# Side-chain swaps in a minibinder for an HNH endonuclease

The target was an HNH endonuclease from Mycobacteriales.

Target sequence: MQIIADEKRKARKPHRCMTCGRTIDPGETYRHTRTVDGRDIWTWKECAHCGAMMTILRLWDWAEDDGFNPDWINGFEPTTIAEARIFIGWRRKWRRKDGTLREVPEVVGRA

Starting minibinder: QLSPAKRRRLRRIYRRLLAKAKKAMRKAMAAAKAKKKKKKAKKLSKRALLFKYLFRVMRKFLSDDENEDMLDFIDQ

Here is the predicted structure of the unmutated complex.
């Protein structure tokens, strides 16, 4: 499987995040990736929150080539409060109790 | 946002969950010693390992909403 395009786009219409399943609303910036696996071209759309999560929790190093089923993320086991807060955020599709969207998690450590 | 009554309730729940997590962690460490699984246990500090077991127990007994409140309690 080879990535042939990987870019940030501003949504012009609703899209679905393939990592958490929430709706990406028009006006949001999201990740748009195209990959080739044999003869198949796959488009992957991911909200900014999930993109940050994948980086912060280093989930890229853990992901197997098992397709686009996000259930494997439920196997992550936080070892700090900060990791647990991000993990719960993903489980809640980045929504607060009142239904509003949370802030995008901050990717810390790049000075 | 944690009222005094809610904080007392969360403290009581936390104490029970922490006891369960400590028991599970000690059992896992004893099993690792008997089966030479020390290498996996050595990748984490004891504090991080205890948190791992605590969060595992929290997920078993509490909802995601309750766990956010519990994390707020633990973080203070």
């Amino acid at each position: 499987m080879q990535i042939i395009a990987d870019e940030k786009r501003k949504a012009r219409k609703p899209h679905r995040c393939m990592t958490c399943g929430r709706t990406i609303d028009p006006g949001e910036t999201y990740r748009h990736t195209r990959t080739v696996d044999g003869r198949d071209i796959w488009t992957w759309k991911e909200c900014a929150h999930c993109g940050a999560m994948m980086t912060i929790l280093r989930l890229w190093d853990w992901a197997e080539d098992d397709g686009f089923n996000p259930d494997w993320i439920n196997g992550f086991e936080p070892t700090t409060i900060a990791e647990a807060r991000i993990f719960i955020g993903w489980r809640r599709k980045w929504r607060r109790k009142d239904g509003t969207l949370r802030e995008v998690p901050e990717v810390v450590g790049r000075a | 946002q944690l009222s005094p009554a809610k904080r007392r309730r969360l403290r009581r729940i936390y104490r029970r969950l922490l006891a369960k997590a400590k028991k599970a962690m000690r059992k896992a460490m004893a099993a690792a010693k008997a089966k030479k699984k020390k290498k996996k246990a050595k990748k984490l500090s004891k504090r991080a390992l205890l948190f791992k077991y605590l969060f595992r127990v929290m997920r078993k007994f509490l909802s995601d909403d309750e766990n956010e409140d519990m994390l707020d309690f633990i973080d203070q």

Every structure and binding effect described here was predicted by computer, not measured.

Step 1. With tryptophan in place of the binder's Phe55 and tyrosine in place of its Arg56, both in helix 3, the modelled complex seemed more loosely bound. Tryptophan lay against the target's Pro78, Ala84, Phe87 and Ile88, as phenylalanine had. Tyrosine gave up arginine's salt bridge to the target's Glu77 and found no lasting partner. That loss may have mattered, but the binder's Lys52 took up a bridge to Glu77, and neither swap was tested alone. The starting design remained the parent, the best so far.

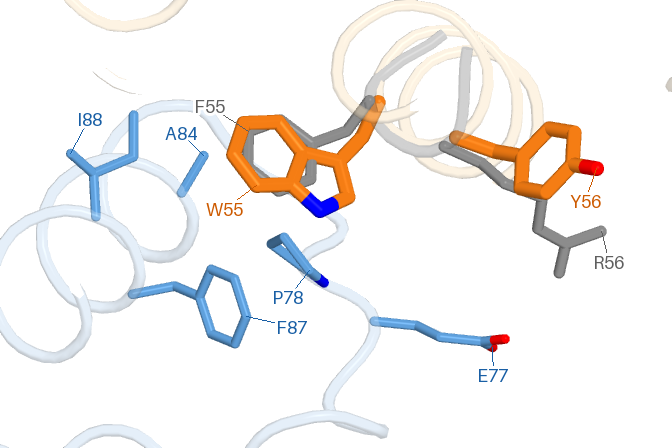
Tryptophan in place of Phe55 and tyrosine in place of Arg56 near the target's Glu77, Pro78 and Phe87, with old side chains gray, new ones orange and target residues blue. Here and below, any dashes link polar atoms that lie close in one sampled model; some don't hold up in repeat predictions, and the text doesn't count them.

Step 2. For arginine in place of Lys52, in helix 3, the prediction was essentially no change in affinity. Both long, positive side chains rested against the target's Glu77, so the chemistry was much the same. The parent stayed.

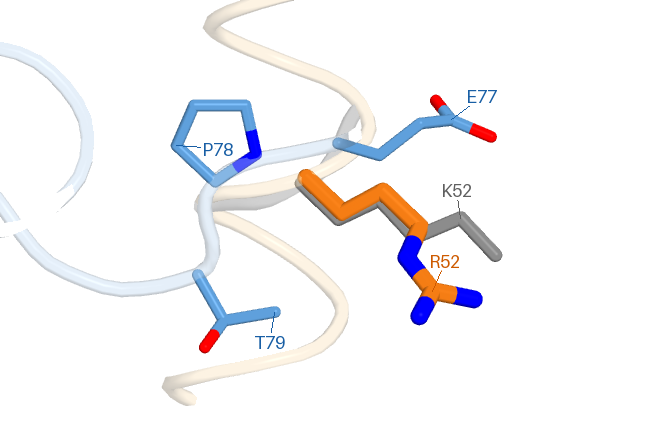
Arginine in place of Lys52, with the target's Glu77, Pro78 and Thr79.

Step 3. The variant with glutamate in place of Leu71, in helix 4, was predicted to be a far worse binder than the parent and was dropped. Leucine had nestled against the target's Ala84 and Arg85, whereas the variant could not be placed reliably on the target. Even with an arginine nearby, this spot probably suited a hydrophobic side chain, since shielding a charge from water is costly.

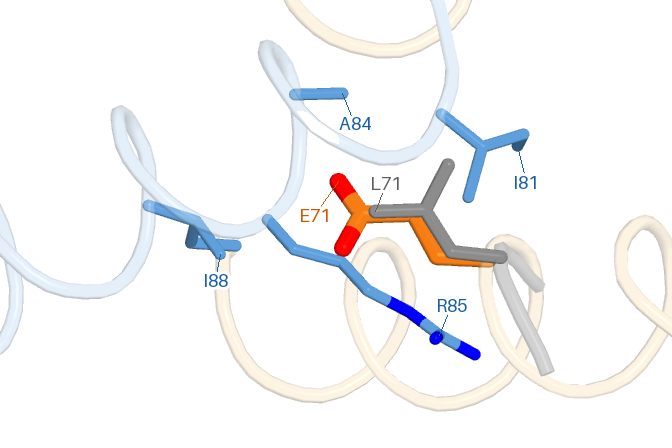
Glutamate in place of Leu71, with the target's Ile81, Ala84, Arg85 and Ile88.

Step 4. Introduced into the parent, tryptophan in place of Glu68 produced a large loss in predicted binding. This helix 4 glutamate had touched the target's Ile88 and formed salt bridges with its Arg92 and Arg102. A bulky, neutral ring cannot make those bridges, which may be why no trustworthy complex emerged. Glu68 stayed.

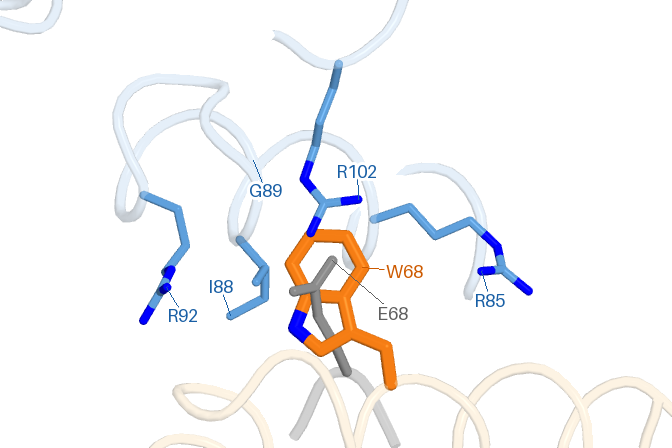
Tryptophan in place of Glu68, with the target's Ile88, Arg92 and Arg102.

Step 5. With glutamate in place of Asp65, also in helix 4, the modelled interaction was favored. Aspartate had formed a salt bridge with the target's Arg92 and leaned on its Lys97. Glutamate, one carbon longer, lay against both and bridged to Lys97 instead, so extra reach with the same charge may have helped. The binder's Ile74 also met the target's Ile81. This variant became the parent.

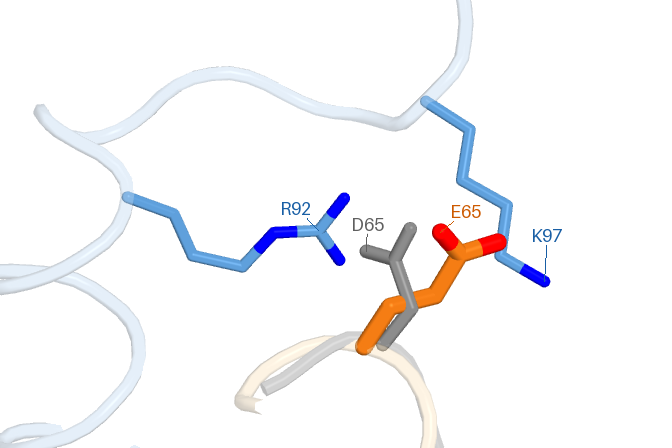
Glutamate in place of Asp65, with the target's Arg92 and Lys97.

Step 6. Incorporating isoleucine in place of Ala48 and asparagine in place of Asp69 reduced predicted affinity. In helix 3, isoleucine pressed on the target's Thr79, which alanine had only grazed, but the binder's Leu44 lost its hold there. In helix 4, neutral asparagine surrendered the salt bridge to the target's Lys97. Either change could have been responsible, and neither was kept.

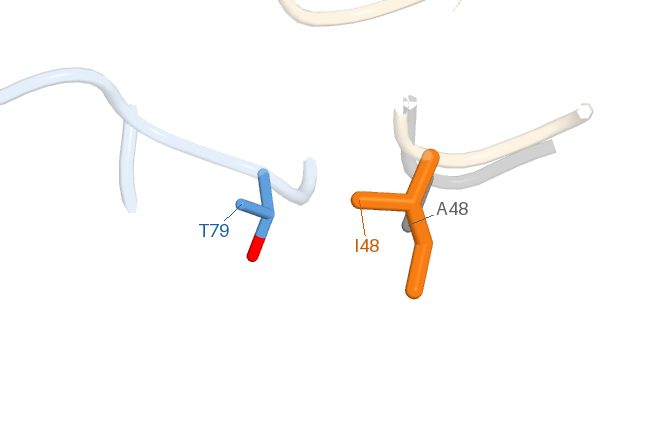
Isoleucine in place of Ala48, with the target's Thr79.

Step 7. With serine in place of Lys42, in helix 2, the modelled complex seemed more tightly bound. Neither side chain made lasting contact with the target, so the contacts did not explain the gain. Serine was carried forward into the new parent.

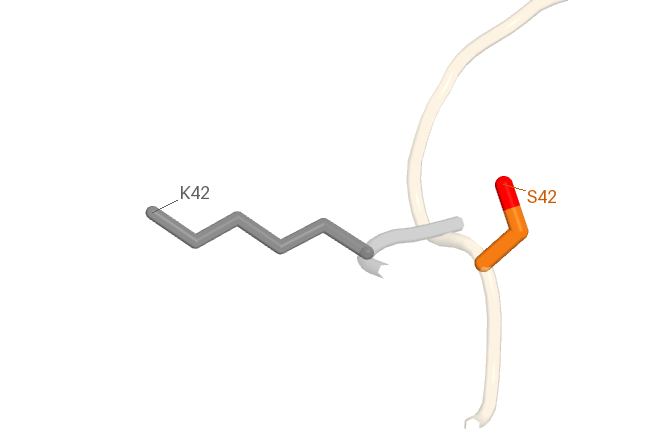
Serine in place of Lys42, with no target residue close enough to draw.

Step 8. For serine in place of Phe51 and glutamate in place of Asp64, the prediction was a large loss of affinity. In helix 3, phenylalanine had covered the target's Pro78, Thr79, Thr80, Ile81 and Ala84, while little serine reached only Thr79. The binder's Phe55 shifted toward the vacated patch, leaving the target's Phe87 and Ile88. In helix 4, glutamate preserved aspartate's contacts with the target's Arg91 and Arg92. The missing ring was therefore the likelier cause, though it was not isolated. Both swaps were discarded.

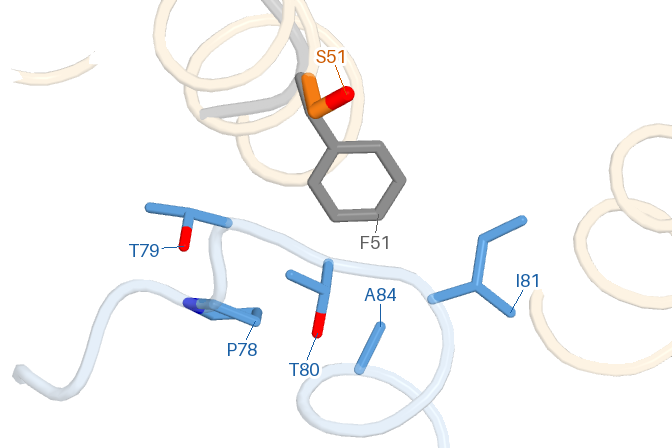
Serine in place of Phe51, with the target's Pro78, Thr79, Thr80, Ile81 and Ala84.

Step 9. The variant with glutamine in place of Arg11 was predicted to bind about as well as the parent. This helix 1 position had no steady partner on the target, with or without its charge. The swap was not kept.

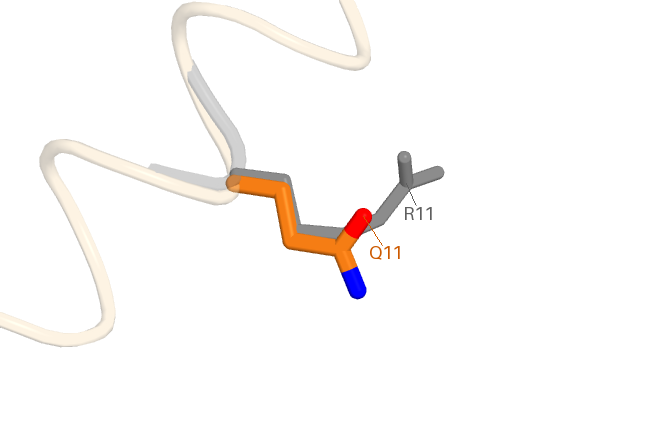
Glutamine in place of Arg11, with no target residue close enough to draw.

Step 10. Introduced into the parent, leucine in place of Lys38 produced a large loss in predicted binding and was dropped. Neither residue at this loop position engaged the target, so the contacts offered no explanation. A hydrophobic side chain may have unsettled the binder's own fold, but that is conjecture.

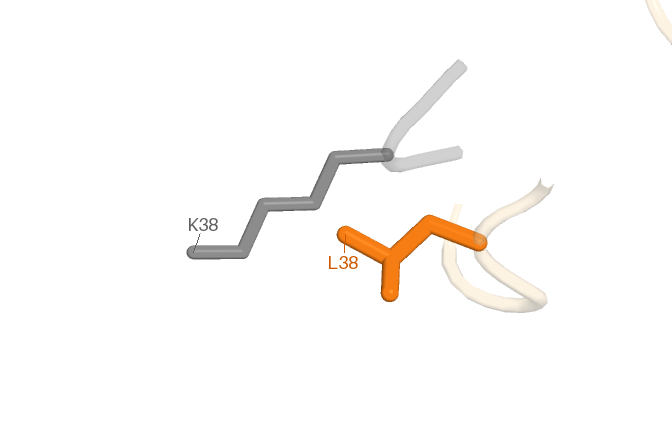
Leucine in place of Lys38, with no target residue close enough to draw.

Step 11. With lysine in place of Arg59 and proline in place of Asp69, the modelled interaction was strongly disfavored. From helix 3, arginine had hydrogen-bonded to the backbone of the target's Asn74 and rested on its Phe87, and lysine did neither. Proline removed the salt bridge to the target's Lys97 and, lacking a backbone amide hydrogen, may have distorted helix 4. The binder's Asp64 also let go of the target's Arg91. Despite new backbone hydrogen bonds to the target's Arg92, the pair was dropped, with each swap's share unknown.

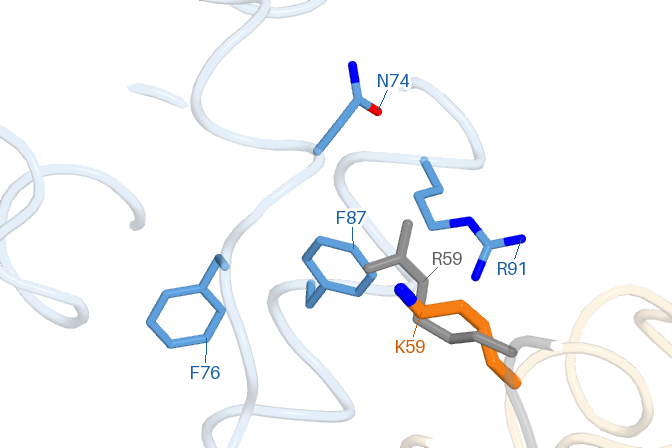
Lysine in place of Arg59, with the target's Asn74, Phe76, Phe87 and Arg91.

Step 12. Incorporating methionine in place of Ile74, in helix 4, did not appreciably alter predicted affinity. Methionine only brushed the target's Ile81, where isoleucine had sat snugly, but the binder's Leu71 gained contact there and perhaps compensated. Ile74 stayed.

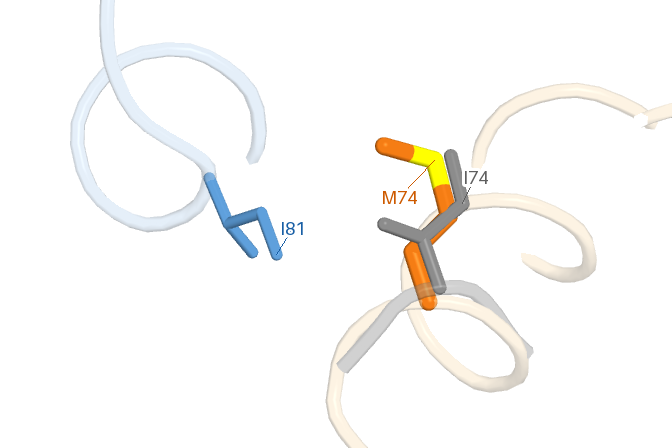
Methionine in place of Ile74, with the target's Ile81.

Step 13. With arginine in place of Lys52, now on the updated parent, the modelled complex seemed about as tightly bound. Arginine kept the contact with the target's Glu77 and also reached its Thr79, to no evident benefit. Lysine was retained.

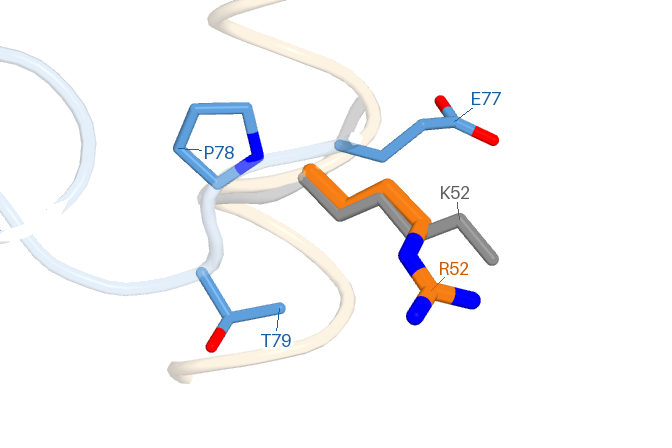
Arginine in place of Lys52, with the target's Glu77, Pro78 and Thr79.

Step 14. For glutamate in place of Arg16 and lysine in place of Ala34, both in helix 1, the prediction was a gain of affinity. Neither position had steady target contact before or after. Any effect was presumably indirect, perhaps through helix stability or charge distribution, and could not be assigned to either swap. Both entered the new parent.

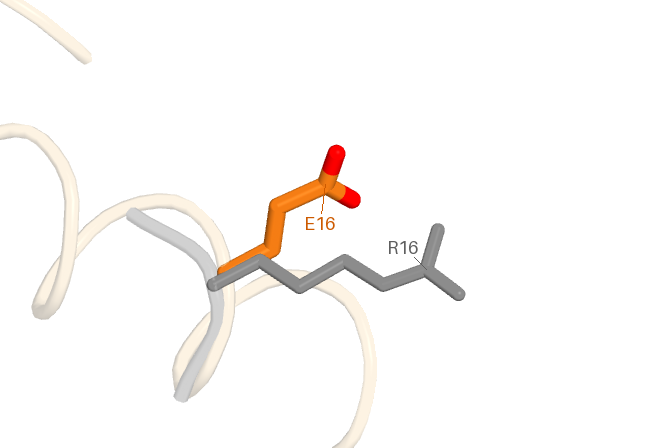
Glutamate in place of Arg16, with no target residue close enough to draw.

Step 15. The variant with glycine in place of Ala48 and isoleucine in place of Asn67 was predicted to be about as good a binder as the parent. Glycine, like alanine, only skimmed the target's Thr79. In helix 4, isoleucine settled against the target's Ile88, which asparagine had scarcely reached. That added hydrophobic contact may have been worth little, or been offset by glycine's tendency to weaken helices. Neither swap was kept.

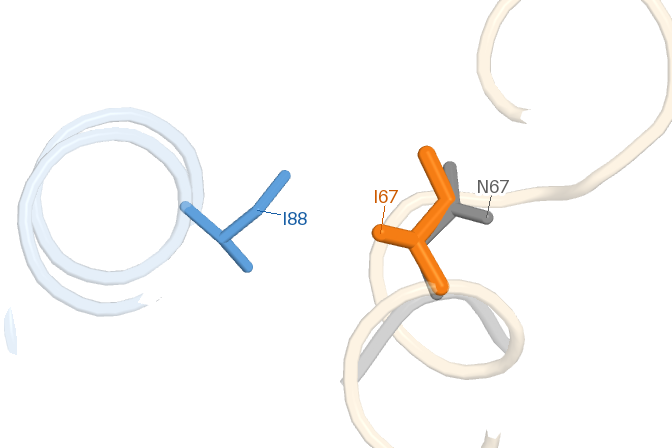
Isoleucine in place of Asn67, with the target's Ile88.

Step 16. Introduced into the parent, glutamate in place of Leu50 produced no net change in predicted binding. Although next to the binder's Phe51 in helix 3, neither side chain engaged the target, which probably explains why a charge was tolerated. The parent stood.

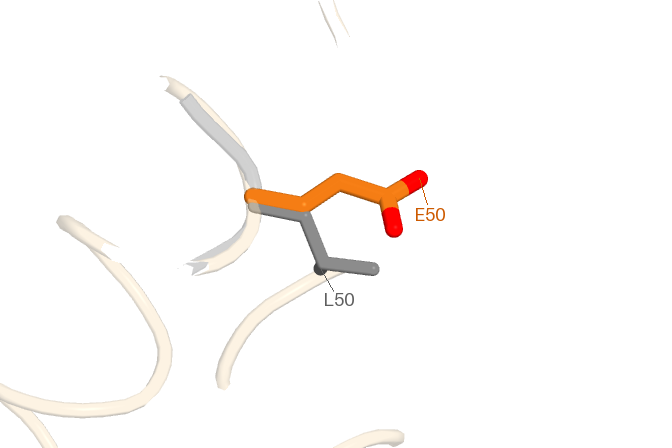
Glutamate in place of Leu50, with no target residue close enough to draw.

Step 17. With phenylalanine in place of Leu2, the modelled interaction was essentially unaffected. In the binder's opening loop, the ring found no more steady contact with the target than leucine had, and it was not adopted.

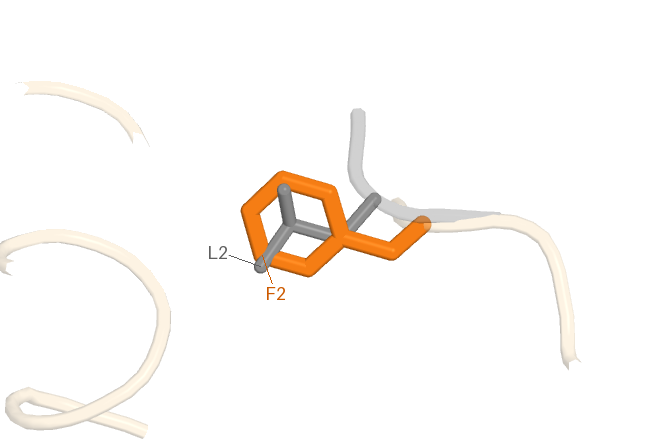
Phenylalanine in place of Leu2, with no target residue close enough to draw.

Step 18. Incorporating asparagine in place of Gln1 and arginine in place of Lys52 left predicted affinity about the same. The binder's first residue remained without a target partner, while arginine again lay against the target's Glu77 and Thr79. The parent was unchanged.

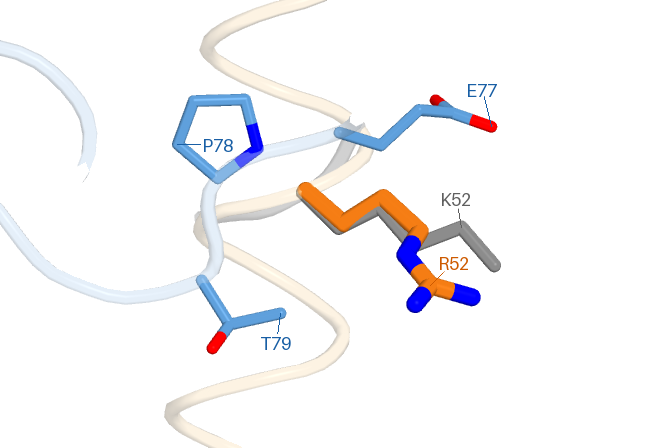
Arginine in place of Lys52, with the target's Glu77, Pro78 and Thr79.

Step 19. With arginine in place of Lys52 on its own, the modelled complex once more seemed about as tightly bound. Arginine touched the target's Glu77 and Thr79, and the repeated result suggested that either long, positive side chain served here. The swap was not kept.

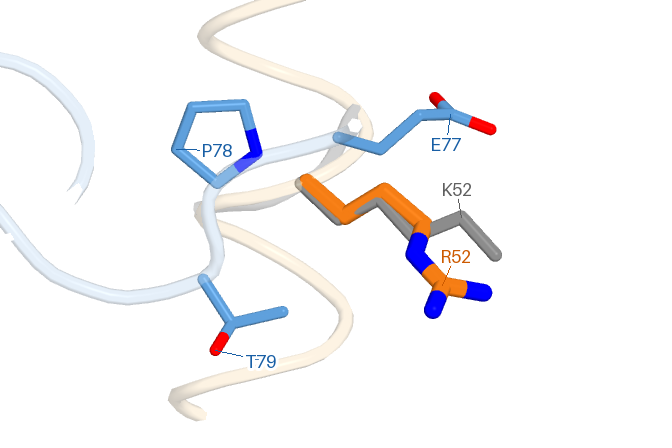
Arginine in place of Lys52, with the target's Glu77, Pro78 and Thr79.

The best design overall came from step 14 and carried glutamate in place of Arg16, lysine in place of Ala34, serine in place of Lys42 and glutamate in place of Asp65. It was predicted to bind far better than the starting design, with a confidently modelled interface. Of the swapped residues, only Glu65 made steady contact with the target, lying against its Arg92 and Lys97, though the salt bridge from step 5 was no longer seen.

Final minibinder: QLSPAKRRRLRRIYRELLAKAKKAMRKAMAAAKKKKKKKKASKLSKRALLFKYLFRVMRKFLSDEENEDMLDFIDQ

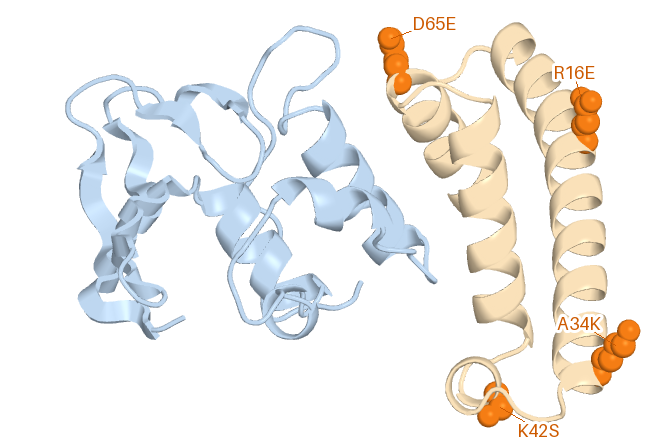
The whole final complex, with the target pale blue, the binder pale orange and side chains that differ from the start as orange spheres.

For this target, the predictions favored a hydrophobic center flanked by complementary charges. At the center, the binder's Phe51, Phe55 and Leu71 covered the target's surface around Pro78, Ile81, Ala84, Phe87 and Ile88. Along helix 4, acidic side chains met the target's positive ones: Asp64 paired with Arg91, Glu68 with Arg92 and Arg102, Asp69 with Lys97, and Asp72 and Asp75 with Arg85. Binder position 65 did better with glutamate than aspartate. On helix 3, the binder's Arg56 bridged to the target's Glu77, Arg59 reached the backbone of the target's Asn74, and position 52 accepted lysine or arginine.

The predictions argued most directly against glutamate at binder position 71, tryptophan at 68 and, away from the interface, leucine at 38. On the less certain evidence of paired swaps, they also favored keeping the ring at 51, the arginines at 56 and 59, and the negative charge at 69.